Researcher: The target is 5-carboxymethyl-2-hydroxymuconate Delta-isomerase from Pseudomonadota.

Target sequence: MPHFIVEYSANIEKELDLPAFLPKIRDKAVETGVFPLGGVRVRAARRDHYVVADGAPENAFVHVTARLREGRPFEVRKEAGNAIFEVICDHLQPIFDSRPLGISFEMQEIDMDFNFKKNNLHRIMREKYPEKNL

Starting minibinder: VSSSSSSERRRRARLRAAARKVVAALARLLAREKGGPEYRRVRNASDEFYLALKDNDLDAAEYILFWLKNTLDELFRRQLRQ

Modelled complex:
């Protein structure tokens, strides 16, 4: 059940290519083996009101927050986080090269005693994608 | 007593037994690739299977086991091509 929440300054929306960006985050998360497909949720929120550094209109930001279950080992979280951050940076590289841009990514653990879920996507993904002669 | 509780215990036991077989086979096929990205993905998925059981999320556990089985079959087919 990871939630990946992309916040971005409105001044880069056309350059950002969200339809390509969001699936890249999902695909890398699944590739790590830490996050099964049926639990992955990626979304974006445009920020219309922001100040970045000195406030020049070309200054931009992208911040990604991952919210995930607590209790995974430090090394597992670090490896997954590094892999996902690499994809974020790779996608944003053309913007980073063309204008002032701050890129950041953080991972926040959810207290499992207060994590309430009802999810049929795990079953649906298994049934929908029979990758073998099983 | 609830038949759903008994049914869940049987489902959990079946998932656990199947996972032990699949994980053991994957460990043998990847023994020479420890530290590589494919080995790490399989290790991570195996750990997530048991976390899903701990959370009583049997649908997640079953999906992860399905993924592990597909991975095992893919690695076996790759070995046959060599």
């Amino acid at each position: 059940m990871p939630h990946f929440i992309v916040e971005y300054s409105a001044n880069i929306e056309k350059e950002l290519d969200l339809p390509a960006f969001l699936p890249k985050i999902r695909d890398k998360a699944v590739e790590t083996g830490v996050f099964p497909l049926g639990g992955v949720r990626v979304r974006a929120a445009r920020r219309d009101h922001y100040v970045v550094a000195d406030g020049a209109p070309e200054n931009a930001f992208v911040h990604v927050t991952a919210r995930l279950r607590e209790g995974r080992p430090f090394e597992v979280r670090k490896e997954a986080g590094n892999a996902i951050f690499e994809v974020i940076c790779d996608h944003l590289q053309p913007i980073f090269d063309s204008r002032p841009l701050g890129i950041s990514f953080e991972m926040q653990e959810i207290d499992m005693d207060f994590n309430f879920k009802k999810n049929n996507l795990h079953r649906i993904m298994r049934e929908k994608y029979p990758e073998k002669n099983l | 007593v609830s038949s759903s509780s008994s049914s869940e215990r049987r489902r959990r036991a079946r998932l656990r037994a199947a996972a032990r077989k699949v994980v053991a086979a994957l460990a043998r096929l990847l023994a020479r690739e420890k530290g590589g990205p494919e080995y790490r993905r399989v290790r991570n998925a195996s750990d997530e299977f048991y976390l899903a059981l701990k959370d009583n999320d049997l649908d997640a556990a079953e999906y992860i086991l399905f993924w592990l089985k597909n991975t095992l079959d893919e690695l076996f087919r790759r070995q046959l091509r060599q």

All structures and binding effects here are computed predictions, untested by experiment.

What happens when the first step changes binder tyrosine 63 to tryptophan?

Modeller: It comes out behind in the prediction. Either ring, on the binder's third helix, lies against target Pro36, Leu37, Met125 and Arg126. The partners are unchanged, so the contacts don't explain the loss. The starting design remains the incumbent.

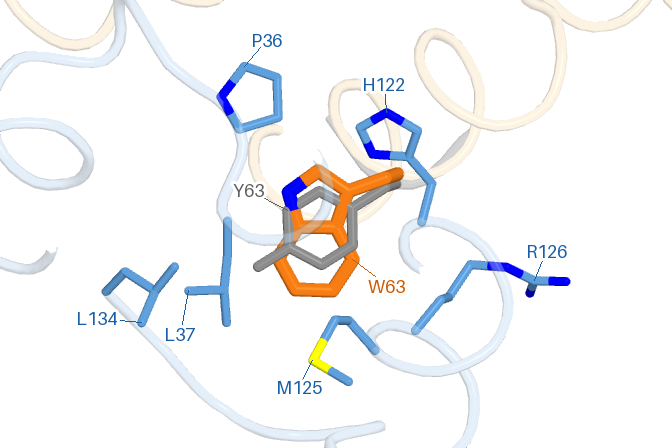
Tyrosine 63 to tryptophan, with the old side chain gray, the new one orange, and target residues including Pro36, Met125 and Arg126 blue. Throughout, dashed lines are the polar contacts of just the one model drawn; the description keeps to bonds found in a majority of the models.

Researcher: What about binder arginine 40 to tyrosine together with glutamate 62 to proline?

Modeller: The pair falls far behind, with no reliable placement on the target. In the incumbent, Arg40 on the second helix touches target Glu79, and Glu62 on the third forms a salt bridge with target Arg126. Proline may disrupt its helix, but the two effects can't be separated.

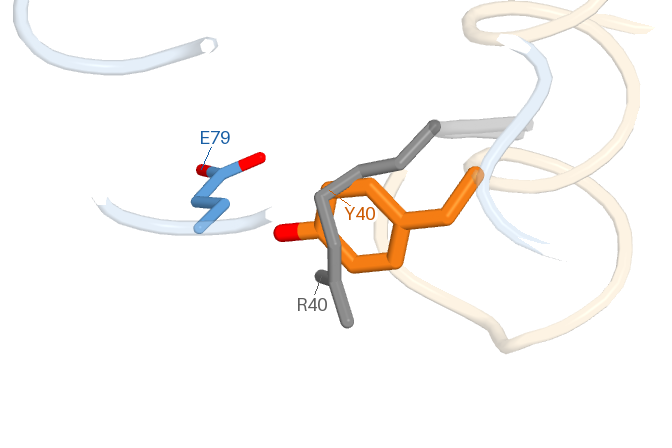
Arginine 40 to tyrosine near target Glu79, with the variant overlaid on the earlier design's pose.

Researcher: And binder glutamate 62 to leucine, alone?

Modeller: The modelled interaction gets weaker. Leucine still rests against target Arg126 but cannot form the salt bridge, which suggests that the negative charge matters here.

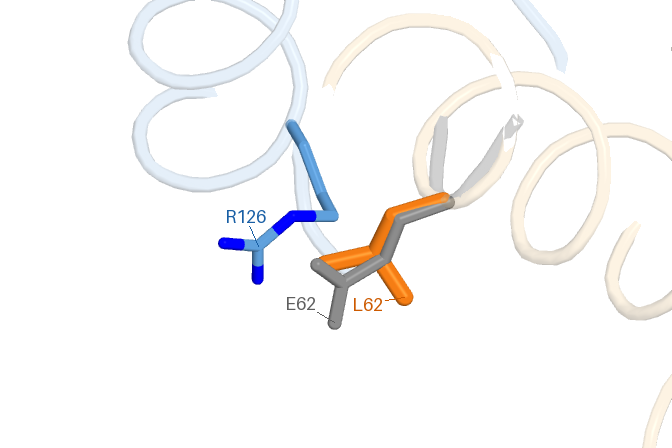
Glutamate 62 to leucine beside target Arg126.

Researcher: The next step combines binder glutamate 38 to leucine and aspartate 47 to isoleucine. How does it fare?

Modeller: The modelled interface improves, and this becomes the incumbent. Both positions are on the second helix. Position 38 makes no consistent target contact before or after, while Ile47 reaches target Pro73, which the aspartate did not engage. Binder Arg41 also gains a hydrogen bond to the backbone of target Glu31 and loses contact with target Thr32. A nonpolar side chain against the proline ring is a plausible benefit, though neither mutation is tested alone.

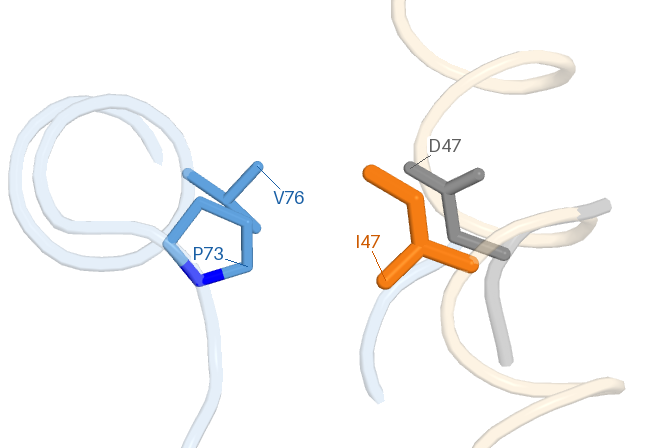
Aspartate 47 to isoleucine near target Pro73 and Val76.

Researcher: On that background, what does binder valine 23 to isoleucine do?

Modeller: It comes out ahead in the prediction and joins Leu38 and Ile47 in the incumbent. Neither side chain at this first-helix position engages the target, so the contacts offer no explanation. The extra carbon might fill space within the binder, but that is conjecture.

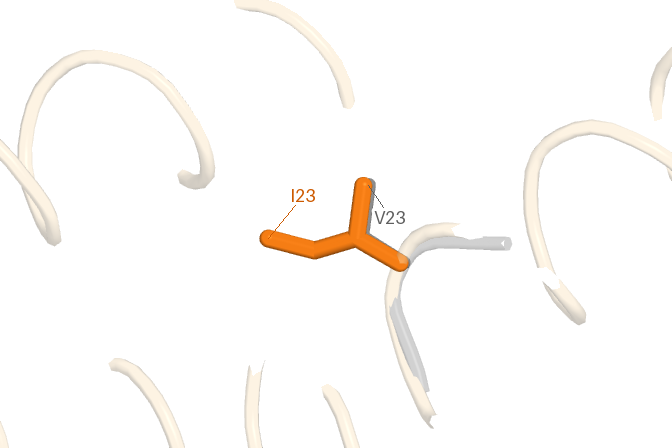
Valine 23 to isoleucine, with no target residue near enough to draw.

Researcher: How about binder asparagine 56 to leucine?

Modeller: The modelled interface deteriorates sharply. Position 56 lies in the loop between the second and third helices, and neither residue holds a target contact. Elsewhere, binder Glu62 stops packing against target Arg126. Asparagine can adopt turn conformations that leucine tolerates poorly, so the loop may help position the helices.

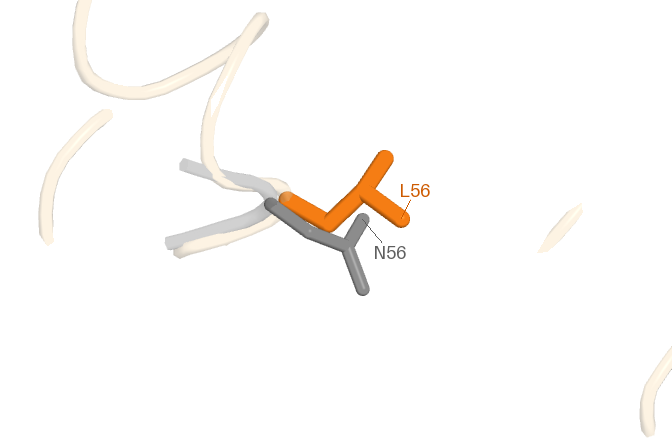
Asparagine 56 to leucine, with no target residue within drawing range.

Researcher: What follows from binder glutamate 48 to arginine?

Modeller: The modelled interaction gets much weaker. This second-helix residue still touches target Val34 and Pro36, but trades its salt bridge with target Arg72 for hydrogen bonds to target Asn133. The binder shifts, gaining contacts with target Val76 and Tyr129. It also loses the hydrogen bonds from its Arg41 and Ala45 to target Leu134 and Gly33, and the salt bridge from its Asp57 to target Lys117. Repulsion from target Arg72 may drive that rearrangement.

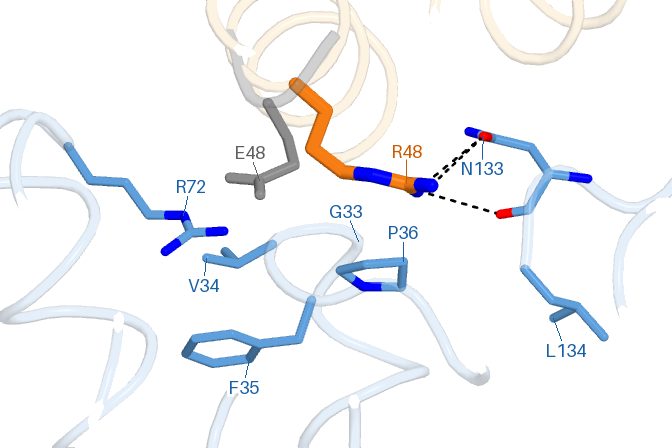
Glutamate 48 to arginine among target Val34, Pro36, Arg72 and Asn133.

Researcher: And binder alanine 45 to asparagine?

Modeller: That ends up behind the incumbent. The backbone hydrogen bond between this second-helix position and target Gly33 survives, and asparagine adds another to the same glycine's backbone. The contacts alone don't account for the decline. Perhaps fitting a larger polar group so close to the target costs more than the bond repays.

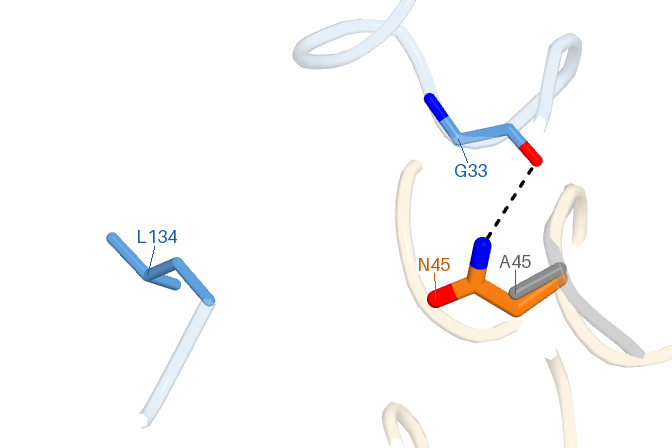
Alanine 45 to asparagine near target Gly33 and Leu134.

Researcher: What does the prediction make of binder tyrosine 63 to glutamine?

Modeller: It puts the variant far behind. The incumbent's tyrosine nestles against target Pro36, His122, Met125 and Arg126. Glutamine hydrogen-bonds to target His122 and the backbone of Gly38, but keeps only the packing with His122. The new polar bonds apparently cannot replace the ring's broad surface.

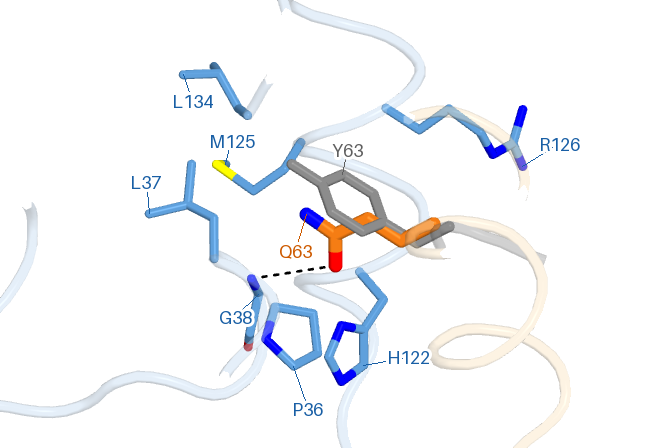
Tyrosine 63 to glutamine among target Pro36, Gly38, His122, Met125 and Arg126.

Researcher: Suppose the step is binder aspartate 59 to tyrosine.

Modeller: Then the modelled interface deteriorates. Aspartate, early in the third helix, only grazes target Asn119, His122 and Arg123, whereas tyrosine settles against target Asn120 and Arg123. However, binder Arg41 loses its hydrogen bond to target Leu134, and binder Glu62 and Trp67 lose packing with target Arg126 and Asn133, respectively. The local gain seems to compromise the fit elsewhere.

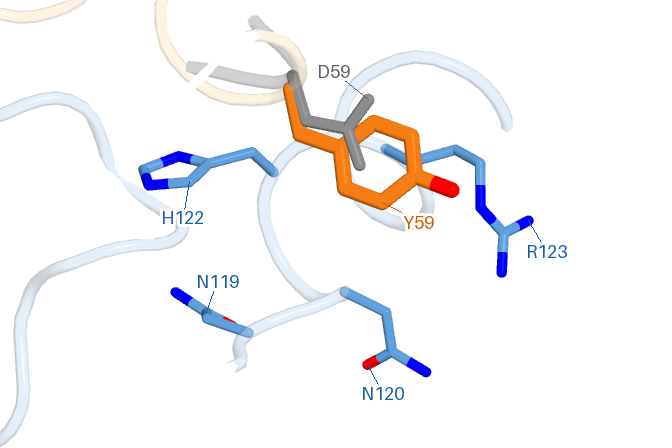
Aspartate 59 to tyrosine near target Asn119, Asn120, His122 and Arg123.

Researcher: What about binder alanine 19 to glycine with glutamate 48 to glutamine?

Modeller: The prediction is about level, so the incumbent stays. Position 19, on the first helix, engages the target in neither form. Gln48 gives up packing with target Val34 and Pro36 and replaces the salt bridge to target Arg72 with a hydrogen bond, while binder Arg41 regains contact with target Thr32. A neutral partner for that target arginine seems tolerable, although the paired mutations could mask each other.

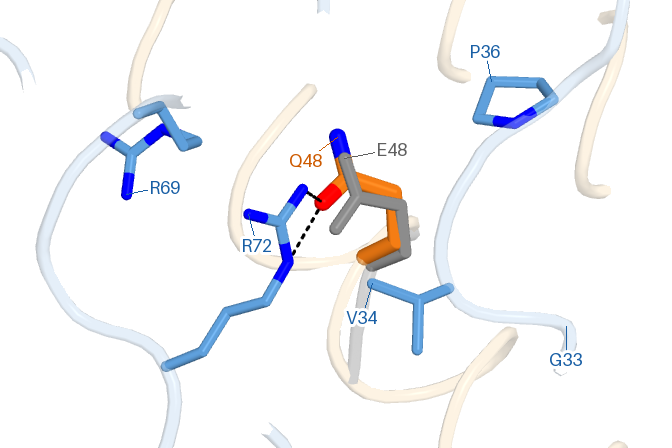
Glutamate 48 to glutamine near target Val34, Pro36 and Arg72.

Researcher: How does binder arginine 43 to glutamate do?

Modeller: The modelled interaction weakens. Arginine bridges from the second helix to target Glu79, while glutamate, sharing that residue's charge, finds no lasting partner. Binder Arg40 takes up a salt bridge with target Glu79, but apparently does not fully compensate.

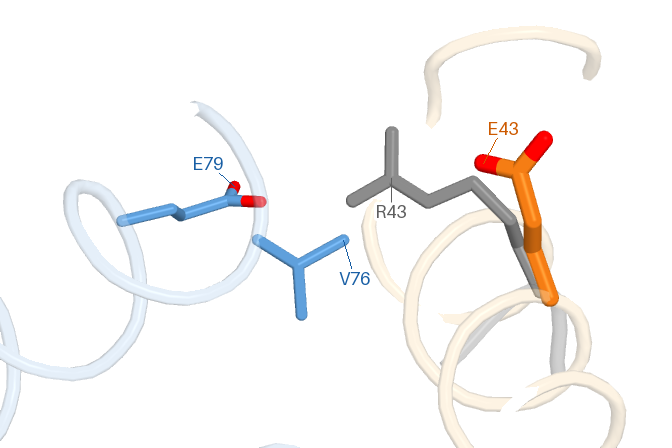
Arginine 43 to glutamate near target Val76 and Glu79.

Researcher: And binder leucine 51 to tryptophan plus phenylalanine 66 to tryptophan?

Modeller: Together they come out behind in the prediction. On the second helix, Trp51 keeps leucine's contact with target Arg69 and extends to target Gly71 and Met112. On the third, Trp66 meets target Arg126 and Pro130, as phenylalanine does. Binder Asp55 switches its salt bridge from target Arg69 to Lys117, now just resting against the arginine, which pairs with binder Glu48. Extra bulk brings no net benefit, though either mutation could be responsible.

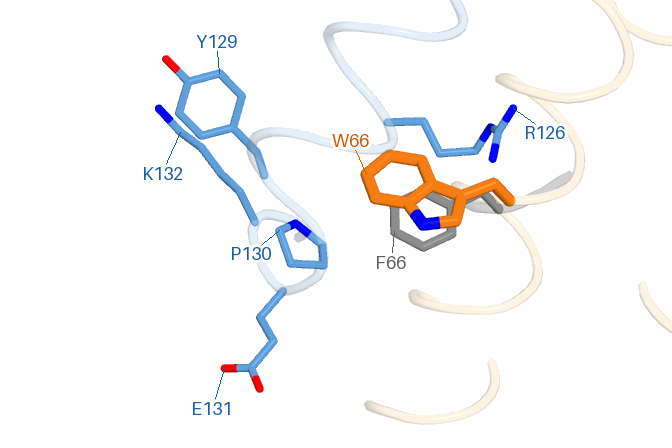
Phenylalanine 66 to tryptophan near target Arg126, Tyr129 and Pro130.

Researcher: What happens with binder isoleucine 64 to leucine?

Modeller: The modelled interface gets worse. Both isomers reach target Pro36 from the third helix, but binder Glu62 loses its packing against target Arg126. Moving the side chain's branch point may alter how this helix sits.

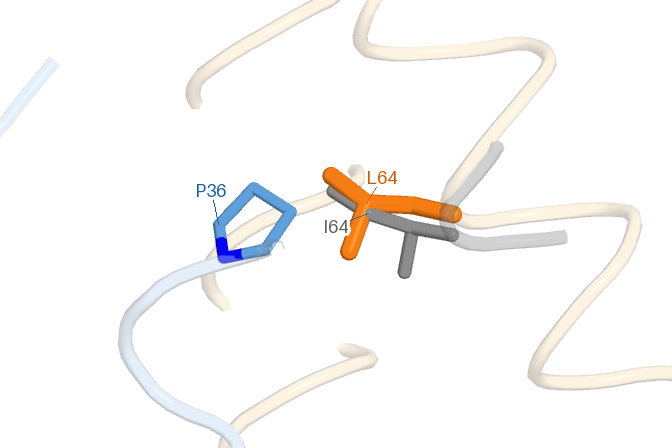
Isoleucine 64 to leucine beside target Pro36.

Researcher: How about binder aspartate 55 to tryptophan with asparagine 70 to glutamate?

Modeller: This step weakens the modelled interaction. At the end of the second helix, Trp55 lies against target Arg69 and Met112 but sacrifices the salt bridge to that arginine. On the third helix, Asn70 hydrogen-bonds to the backbone of target Pro130 and touches target Asn133, whereas glutamate merely brushes target Pro130 and Glu131. Binder Glu48 gains a salt bridge to target Arg69, and binder Leu51 leaves that residue for target Gly71 and Arg72. Each mutation removes a polar interaction, so both may contribute.

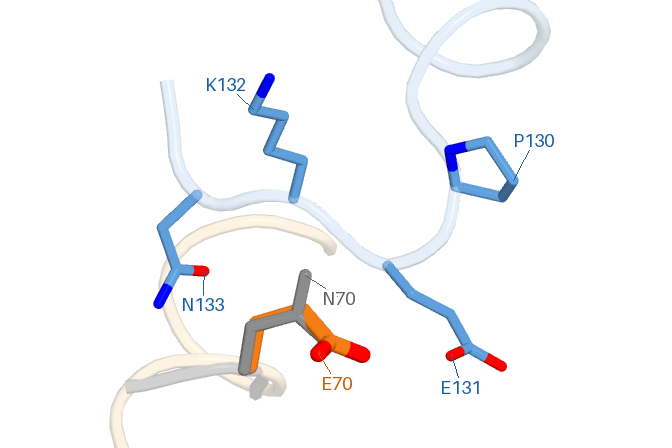
Asparagine 70 to glutamate near target Pro130, Glu131 and Asn133.

Researcher: And binder leucine 51 to glutamate?

Modeller: It trails the incumbent in the prediction. Leucine's packing against target Arg69 becomes a salt bridge. Binder Glu48 also pairs with that arginine, and binder Asp55 gains packing there and a salt bridge to target Lys117. These gains don't explain the result. Possibly the acids crowd one another, or leucine's contact with the arginine's hydrocarbon stem is worth more.

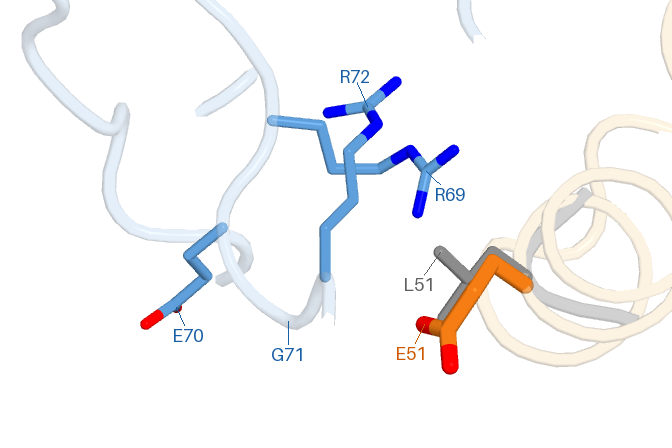
Leucine 51 to glutamate near target Arg69, Glu70 and Arg72.

Researcher: What about binder alanine 60 to histidine with tyrosine 63 to serine?

Modeller: The modelled interface deteriorates greatly. On the third helix, His60 keeps alanine's contact with target His122 and adds target Pro36, but Ser63 only skims target His122 and Arg126, losing the ring's packing. Binder Ala45 loses its backbone bond to target Gly33, and binder Ile64 leaves target Pro36, although binder Glu48 gains packing with target Arg72. Losing the ring is a likely cause, given the glutamine result at position 63, but histidine may contribute.

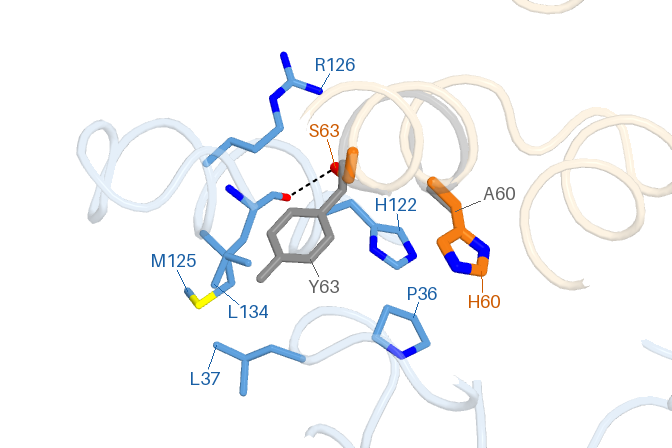
Tyrosine 63 to serine and alanine 60 to histidine near target Pro36, His122, Met125 and Arg126.

Researcher: Which design is best overall?

Modeller: The one carrying valine 23 to isoleucine, glutamate 38 to leucine and aspartate 47 to isoleucine. It comes out far ahead of the start in the prediction, with a confidently modelled interface.

Its sequence: VSSSSSSERRRRARLRAAARKVIAALARLLAREKGGPLYRRVRNASIEFYLALKDNDLDAAEYILFWLKNTLDELFRRQLRQ

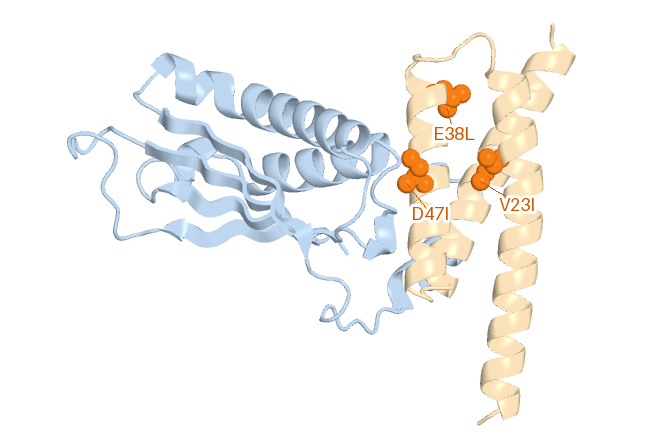
The whole final complex, with the target pale blue, the binder pale orange and side chains that differ from the start as orange spheres.

Researcher: So what does this target want from a binder?

Modeller: The predictions favor an interface carried by the binder's second and third helices. On the second, Arg41, Asn44 and a small Ala45 hydrogen-bond to the target backbone from Glu31 to Gly33. Nonpolar Ile47 and Leu51 cover target Pro73 and Arg69. Charges are complementary, with binder Arg43 facing target Glu79, and binder Glu48, Asp55 and the loop's Asp57 facing target Arg72, Arg69 and Lys117. Glutamine may also serve at position 48.

On the third helix, they favor Tyr63 against target Pro36, His122, Met125 and Arg126, Ile64 against target Pro36, and an acid at 62 for target Arg126. Away from the target, they prefer binder Ile23 and Asn56.

They disfavor reversing the charge at binder positions 43 or 48, removing or enlarging the ring at 63, and adding bulk at 45 or 59. New contacts alone are a poor guide, since several variants gain them and still come out behind in the prediction.